User: Which surface of the target does this antibody Fv cover? The target is a DUF4250 domain-containing protein from Aeromonadaceae.

Target: MDRAQLERMDTHMVLSILNEKLRIECDSLDALLSRYELDRGWLSARMAQIGYRYDSQSNQFRAA

Starting design: VH: QITLKESGPTLVKPTQTLTLTCTFSGFSVSTRGMRASWIRQPPGKALEWLALIYSSGNKHNNPSLKSRLTVTKDTSKNQVVLTMTNMDPVDTATYYCARESSYNYILYWGQGTLVTVSS VL: DIQMTQSPSSLSTSVGDRVTITCRASQGIDEYVAWYQQKPGKAPKLLIYEASTLQSGVASRFSGSGSGTDFTFTISSLQPEDVATYFCQQTLSLPLTFGQGTKLEIK

The two are predicted to dock like this:
């Protein structure tokens, strides 16, 4: 998974992949961003397009 | 202990190319999630972000200077290198290398090196 | 590019006073703001990130608030060692951009 692949995907597919990585591989948003070389602002703006924000308590992107 | 140190010339002439090197200690420039950047500050003025390079070698340049800037990574020397072409007296500044967090704020700064551009 | 407009440009006040510095972003940036302290001849030091989160090891007299476009940095009781220039920075998008700075002096 890299940024170029995510840019070509449907945004709900991106949400599903990010939440899978947060469930299985990454224990925080910082870990996800570091592992996959993603920028916080870019990722947050992409998830906000479908009304989702990162929730630190569940370690998932959730509807806001 | 993580440290960053800038090295390179302190005086360049107009039209010359500046090359600055940032040497990292306490972590590897190949570490996943590494984000190295260059930032400059003209005397008495605001900081200006110049460029960012990731551990993969992917990079972003400030669009206002894009054609003048090249940033590269040398993993064997644990270094990041900034090249800036066609220097002008307005480019006189203290140049910092830095490590950005994944949230793009800057926790680790080099001490900075003053580069004067004068004939 | 997102512009950060900082005010005041300079400030002179007394030890023990409350200091307030503001930044305005040219567009909405949620909480994506950091604040730095810079002393003469030194690199900036991070004080606050995500608008209000205090960096580890930073004194509790420093605080930040705001969201959207308007942000405030506060020193609750000015100390002699706080003489410096203070900058805001937006962390939302590249290129990263900084406020012009506020030079803080003690009378």
């Amino acid at each position: 998974m890299d940024r170029a692949q995510l840019e070509r995907m449907d945004t709900h597919m991106v949400l599903s992949i990010l939440n899978e990585k947060l469930r299985i591989e990454c224990d925080s948003l910082d870990a996800l961003l570091s592992r996959y070389e993603l920028d916080r602002g870019w990722l947050s703006a992409r998830m906000a397009q479908i009304g989702y924000r990162y929730d630190s308590q569940s370690n998932q992107f959730r509807a806001a | 202990q993580i440290t960053l140190k800038e090295s390179g010339p302190t005086l360049v002439k107009p039209t010359q190319t500046l090359t600055l090197t940032c040497t990292f200690s306490g972590f590897s420039v190949s570490t996943r999630g590494m984000r190295a950047s260059w930032i400059r500050q003209p005397p008495g003025k605001a900081l200006e972000w110049l460029a960012l390079i990731y551990s993969s070698g992917n990079k972003h340049n400030n669009p206002s200077l894009k054609s003048r800037l090249t940033v590269t990574k040398d993993t064997s020397k644990n270094q990041v290198v900034l090249t800036m072409t066609n220097m002008d007296p307005v480019d006189t500044a203290t140049y910092y290398c830095a490590r950005e967090s994944s949230y793009n704020y800057i926790l680790y700064w080099g001490q900075g090196t003053l580069v004067t551009v004068s004939s | 590019d997102i512009q950060m407009t900082q005010s005041p440009s300079s400030l002179s006040t007394s030890v023990g006073d409350r200091v307030t510095i503001t930044c305005r972003a040219s567009q909405g940036i949620d909480e994506y703001v950091a604040w730095y302290q810079q002393k003469p001849g030194k690199a900036p030091k991070l004080l606050i990130y995500e608008a209000s989160t205090l960096q580890s090891g930073v004194a509790s007299r420093f605080s930040g608030s705001g969201s959207g476009t308007d942000f405030t940095f506060t020193i609750s009781s000015l100390q002699p060692e706080d003489v410096a220039t203070y900058f805001c920075q937006q962390t939302l998008s590249l290129p990263l951009t900084f406020g012009q700075g506020t030079k803080l002096e003690i009378k």

Reply: It covers the target's loop of Glu37, Leu38 and Asp39 and the flanking helices, with Asp30, Leu33, Ser34 and Arg35 on one side and Arg40, Gly41 and Ser44 on the other. All structures and outcomes here are computed predictions, unconfirmed by experiment. Binder residues are marked heavy or light and numbered sequentially along each chain.

User: What happens with heavy G33M and S56T?

Reply: This mutant is predicted to bind far more weakly than the start. Originally, heavy Gly33 forms a backbone hydrogen bond with target Ser34, and heavy Ser56 hydrogen-bonds to target Glu37. The mutant cannot be placed reliably, so its contacts offer no explanation.

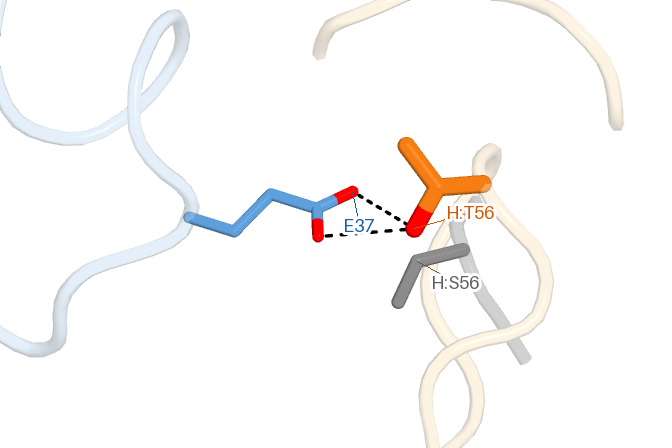
Heavy S56T beside target Glu37, with the old side chain gray, the new one orange and the target blue. The close-ups each come from a single predicted structure, whose polar contacts are dashed; the discussion ignores those that don't recur across predictions.

User: What about light E31D and L92Y?

Reply: The mutant scores above the start and becomes the best design so far, so both substitutions carry forward. Light Asp31 still grazes target Arg40 but no longer Arg53. Where light Leu92 rested against target Gly41, tyrosine brushes Gly41, Trp42 and Ala45. Light Tyr32 gains packing against target Ser44, while heavy Ser102 loses a backbone bond to target Arg40. The light chain may fit this helix better, though neither substitution can be credited alone.

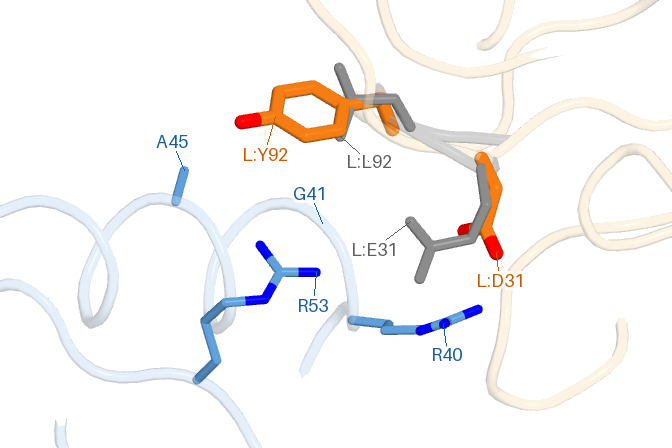
Light L92Y and E31D with target Arg40, Gly41, Ala45 and Arg53.

User: And heavy H60N with light L94D?

Reply: It comes out behind the best design so far in the prediction. Both positions give up faint contacts with target Asp39, and light Asp94 forms a salt bridge with target Arg3. Placing a carboxylate near the target's acidic loop may cost more than that bridge returns.

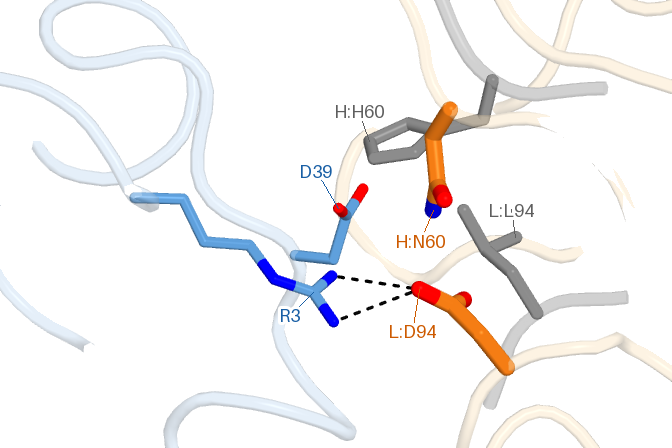
Light L94D and heavy H60N with target Arg3 and Asp39.

User: How do heavy G33Y and N104R fare?

Reply: They score far below the best design so far. Heavy Asn104 hydrogen-bonded to target Asp39, whereas arginine pairs with target Asp30 and sits near the like-charged Arg40. Heavy Tyr33 lies against target Ser34 and Arg35. The pose shifts, and although the light chain gains contacts, heavy Arg35 loses its hydrogen bonds to the backbone of target Leu33 and Leu38. The added bulk may pry that grip loose.

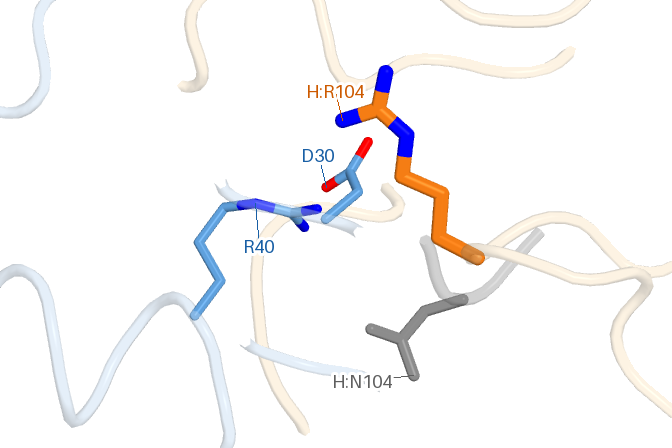
Heavy N104R with target Asp30 and Arg40, the old binder laid onto the new pose.

User: What do heavy Y103H and light D30G do?

Reply: Predicted binding is much weaker. Heavy Tyr103 lay against target Leu33 and Arg40; histidine keeps Arg40 and hydrogen-bonds to target Asp30 but leaves the hydrophobic leucine. Glycine also removes the salt bridge between light Asp30 and target Arg53. Either loss could matter.

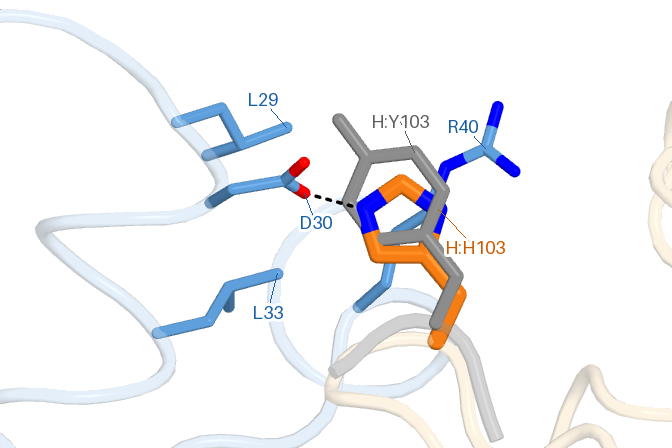
Heavy Y103H among target Leu29, Asp30, Leu33 and Arg40.

User: And heavy Y54N with N58Y?

Reply: This mutant falls far behind in the prediction. In the best design so far, heavy Tyr54 rests on target Glu37 and hydrogen-bonds to Asp39, while heavy Asn58 hydrogen-bonds to that same glutamate. Replacing both donors may disrupt recognition of the acidic loop, but the new pose is too uncertain to tell.

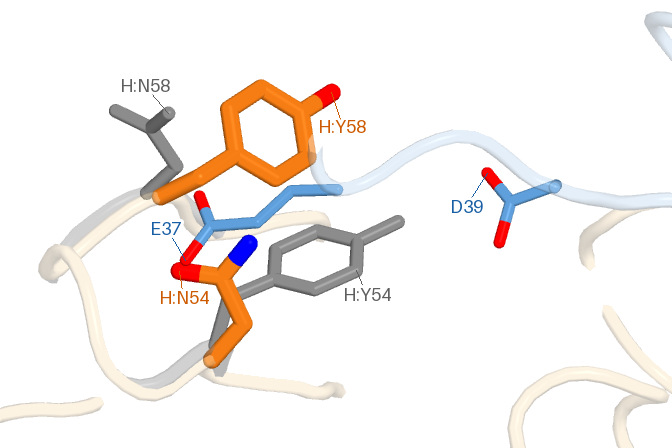
Heavy N58Y and Y54N with target Glu37 and Asp39, the mutant laid onto the earlier design's pose.

User: What comes of heavy H60N with light Y32Q?

Reply: It scores below the best design so far. Light Tyr32 spreads across target Arg40, Gly41 and Ser44, hydrogen-bonding to the arginine and serine. Glutamine keeps only the packing against Arg40, suggesting that this helix suits a broad ring with a polar tip. Heavy position 60 also loses a faint contact with target Arg3.

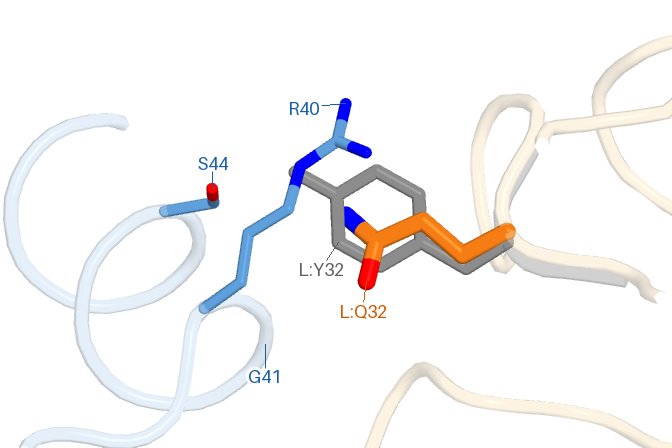
Light Y32Q beside target Arg40, Gly41 and Ser44.

User: How about heavy G33N with light Y32T?

Reply: The pair is predicted to bind more weakly. Heavy Asn33 only skims target Ser34, as glycine does in the best design so far. Light Thr32 still meets target Arg40 but lacks the tyrosine's hydrogen bonds and its reach to target Gly41 and Ser44, which makes it the likelier cause.

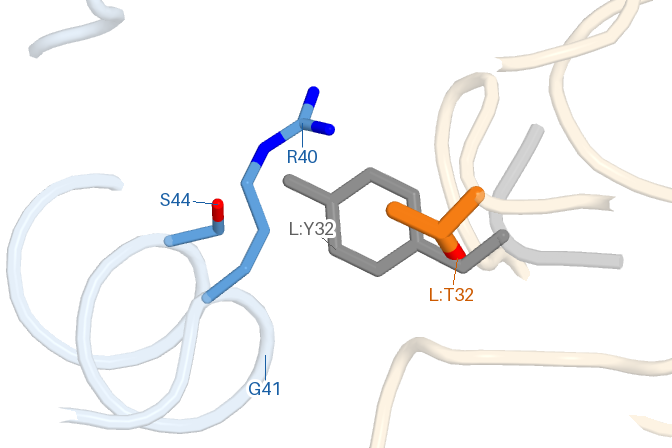
Light Y32T beside target Arg40, Gly41 and Ser44.

User: What about heavy Y54R and Y103V?

Reply: They come out far behind in the prediction. Heavy Arg54 stays against target Glu37 but loses the hydrogen bond to Asp39, so an opposite charge does not guarantee a salt bridge. Heavy Val103 meets target Asp30 instead of Leu33 and Arg40. Heavy Ser102 also lets go of target Asp30 and Leu33, and heavy Arg35 loses its bond to that leucine's backbone. The tyrosines may help position their neighbours.

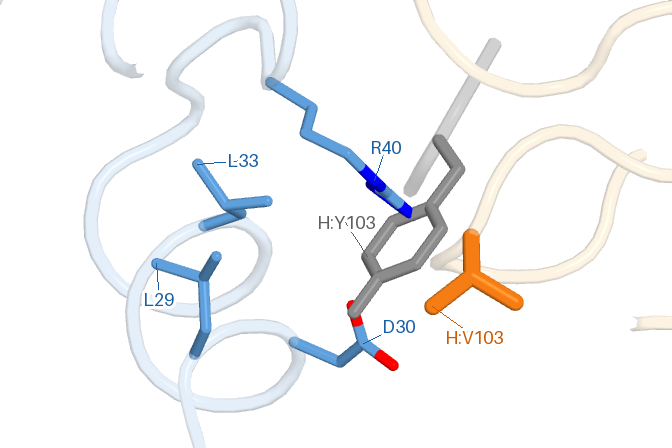
Heavy Y103V among target Leu29, Asp30, Leu33 and Arg40.

User: And heavy Y54F with light P95R?

Reply: This mutant scores far below the best design so far and has no dependable pose. Phenylalanine lacks the hydroxyl that heavy Tyr54 offers target Asp39. Light Pro95 had no consistent target contact, but proline can hold a loop in shape, so either substitution could be responsible.

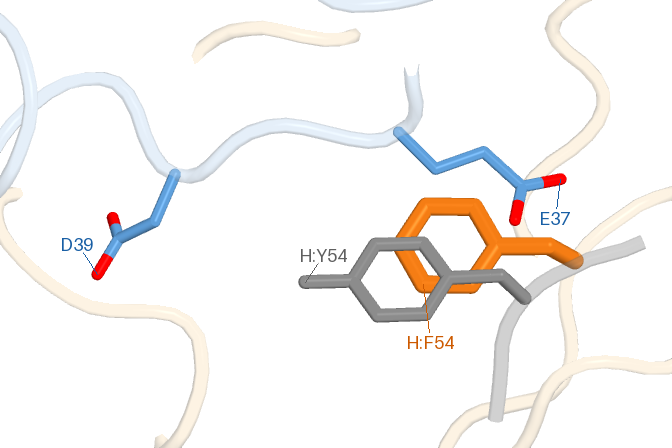
Heavy Y54F beside target Glu37 and Asp39.

User: What happens with heavy S55A and light S93G?

Reply: The mutant is predicted to bind more tightly and becomes the best design so far, carrying both substitutions forward. Heavy Ser55 hydrogen-bonded to target Glu37, and alanine does so through its backbone, so the hydroxyl appears dispensable. Light position 93 makes no lasting target contact before or after. The contacts do not explain the gain.

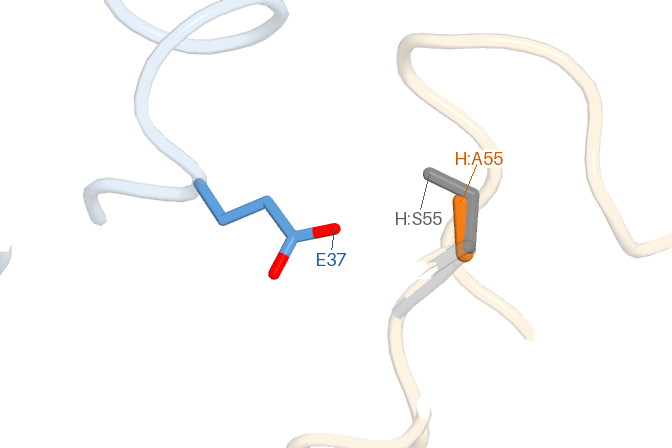
Heavy S55A beside target Glu37.

User: How do light Y92F and L94V fare?

Reply: They score below the new best design so far. Light Phe92 settles against target Gly41 with a backbone hydrogen bond, and the backbone of light Val94 bonds to target Asp39, where both positions had only glancing contacts. However, light Tyr32 loses its hydrogen bond to target Arg40 and its packing against Ser44, which may outweigh those gains.

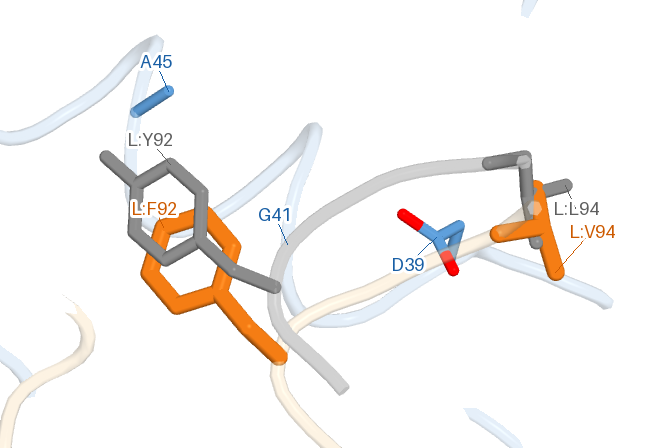
Light Y92F and L94V with target Asp39, Gly41 and Ala45.

User: What about heavy R32S and Y103D?

Reply: Binding is expected to be far weaker. Heavy Asp103 forms a salt bridge with target Arg40, but abandons the tyrosine's contacts with target Leu29 and Leu33 and brings negative charge near target Asp30. Heavy Ser32 only grazes target Arg35, which arginine lay against, and light Asp30 loses its bridge to target Arg53. A new charge pair seems a poor exchange for hydrophobic cover here.

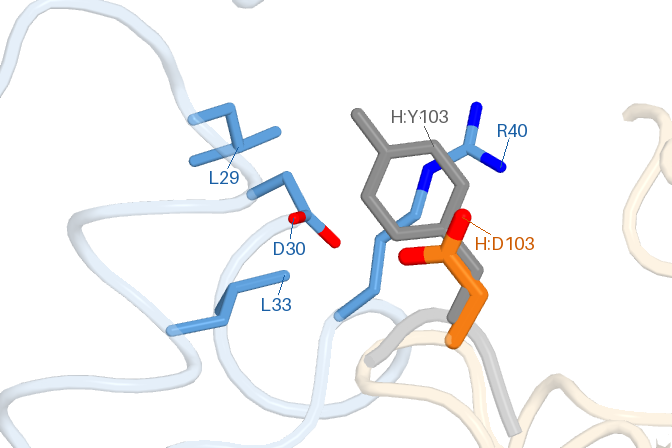
Heavy Y103D among target Leu29, Asp30, Leu33 and Arg40.

User: And heavy N58S with light L94D?

Reply: It comes out behind in the prediction. The shorter heavy Ser58 loses asparagine's hydrogen bond to target Glu37, and heavy Tyr103 slips off target Leu29. Light Asp94 again bridges to target Arg3, but this and some added heavy-chain contacts apparently do not compensate.

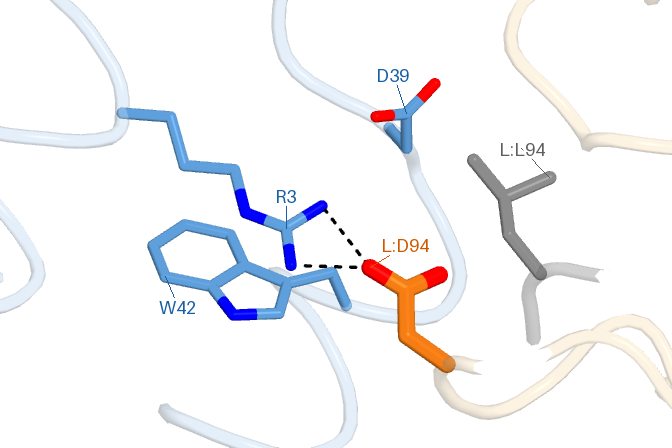
Light L94D with target Arg3, Asp39 and Trp42.

User: What do heavy G33Q and light L94R do?

Reply: They score about level with the best design so far, which stays in place. Heavy Gln33 brushes target Ser34 as glycine did, so this position can accept a larger residue. Light Arg94 turns leucine's faint contact with target Asp39 into a salt bridge. The cost of stripping water from the charges may cancel the benefit, or the substitutions may offset each other.

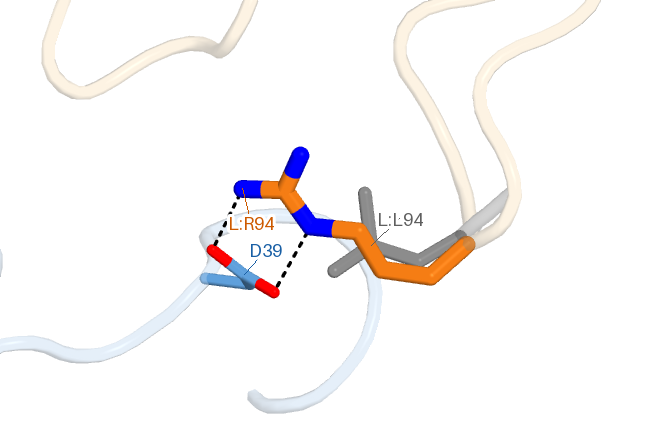
Light L94R beside target Asp39.

User: How about heavy R32K with light L94G?

Reply: This mutant is predicted to bind more weakly. Heavy Lys32, like arginine, lies against target Arg35 despite their shared charge, while light Gly94 loses leucine's slight touch on target Asp39. Such small contact changes leave the decline largely unexplained.

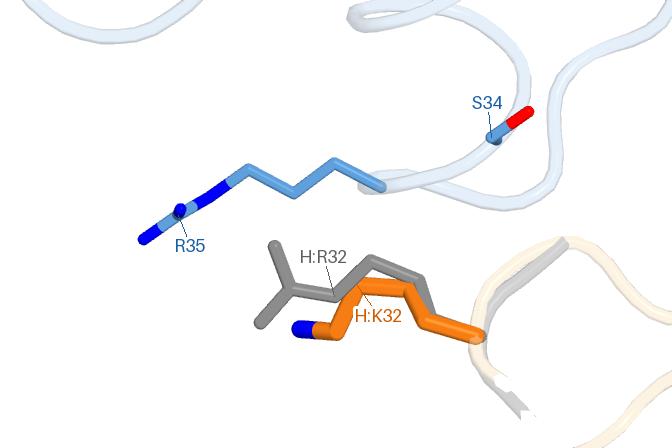
Heavy R32K beside target Ser34 and Arg35.

User: Which design is best overall?

Reply: The one carrying heavy S55A with light E31D, L92Y and S93G. It scores far above the start, and its interface is predicted with moderate confidence.

Final design: VH: QITLKESGPTLVKPTQTLTLTCTFSGFSVSTRGMRASWIRQPPGKALEWLALIYASGNKHNNPSLKSRLTVTKDTSKNQVVLTMTNMDPVDTATYYCARESSYNYILYWGQGTLVTVSS VL: DIQMTQSPSSLSTSVGDRVTITCRASQGIDDYVAWYQQKPGKAPKLLIYEASTLQSGVASRFSGSGSGTDFTFTISSLQPEDVATYFCQQTYGLPLTFGQGTKLEIK

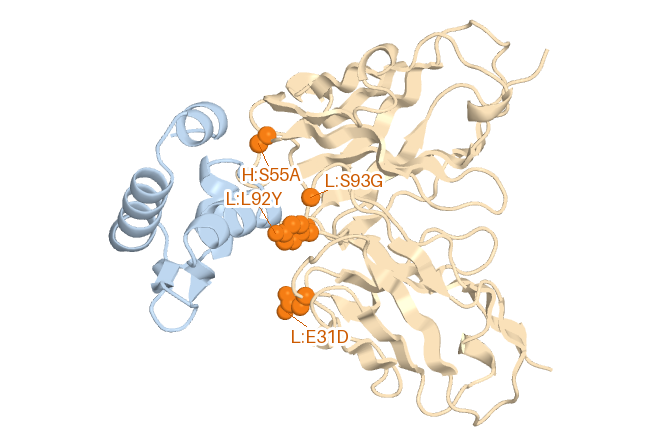
The final complex, with the target pale blue, the binder pale orange and side chains that differ from the start as orange spheres.

User: What does this target want from a binder?

Reply: The predictions favor hydrogen-bond donors around its acidic loop. Target Glu37 takes heavy Ser56, Asn58 and the backbone of Ala55. Target Asp39 takes heavy Tyr54 and Asn104, plus a salt bridge from heavy Arg35, which also holds the target's backbone.

On the helices they favor tyrosines: heavy Tyr103 over target Leu29, Leu33 and Arg40, and light Tyr32 across target Arg40, Gly41 and Ser44. The small, polar heavy Ser102 bonds to target Asp30, while the acidic light Glu50 and Asp30 pair with target Arg40 and Arg53 respectively.

Because substitutions come in pairs, lessons about single positions remain inferences. Still, the predictions favor keeping this core and adjusting its edges. They disfavor replacing heavy Tyr54, heavy Tyr103 or light Tyr32, and they disfavor trading existing contacts for a new salt bridge, as with aspartate at light 94 or heavy 103, or arginine at heavy 104.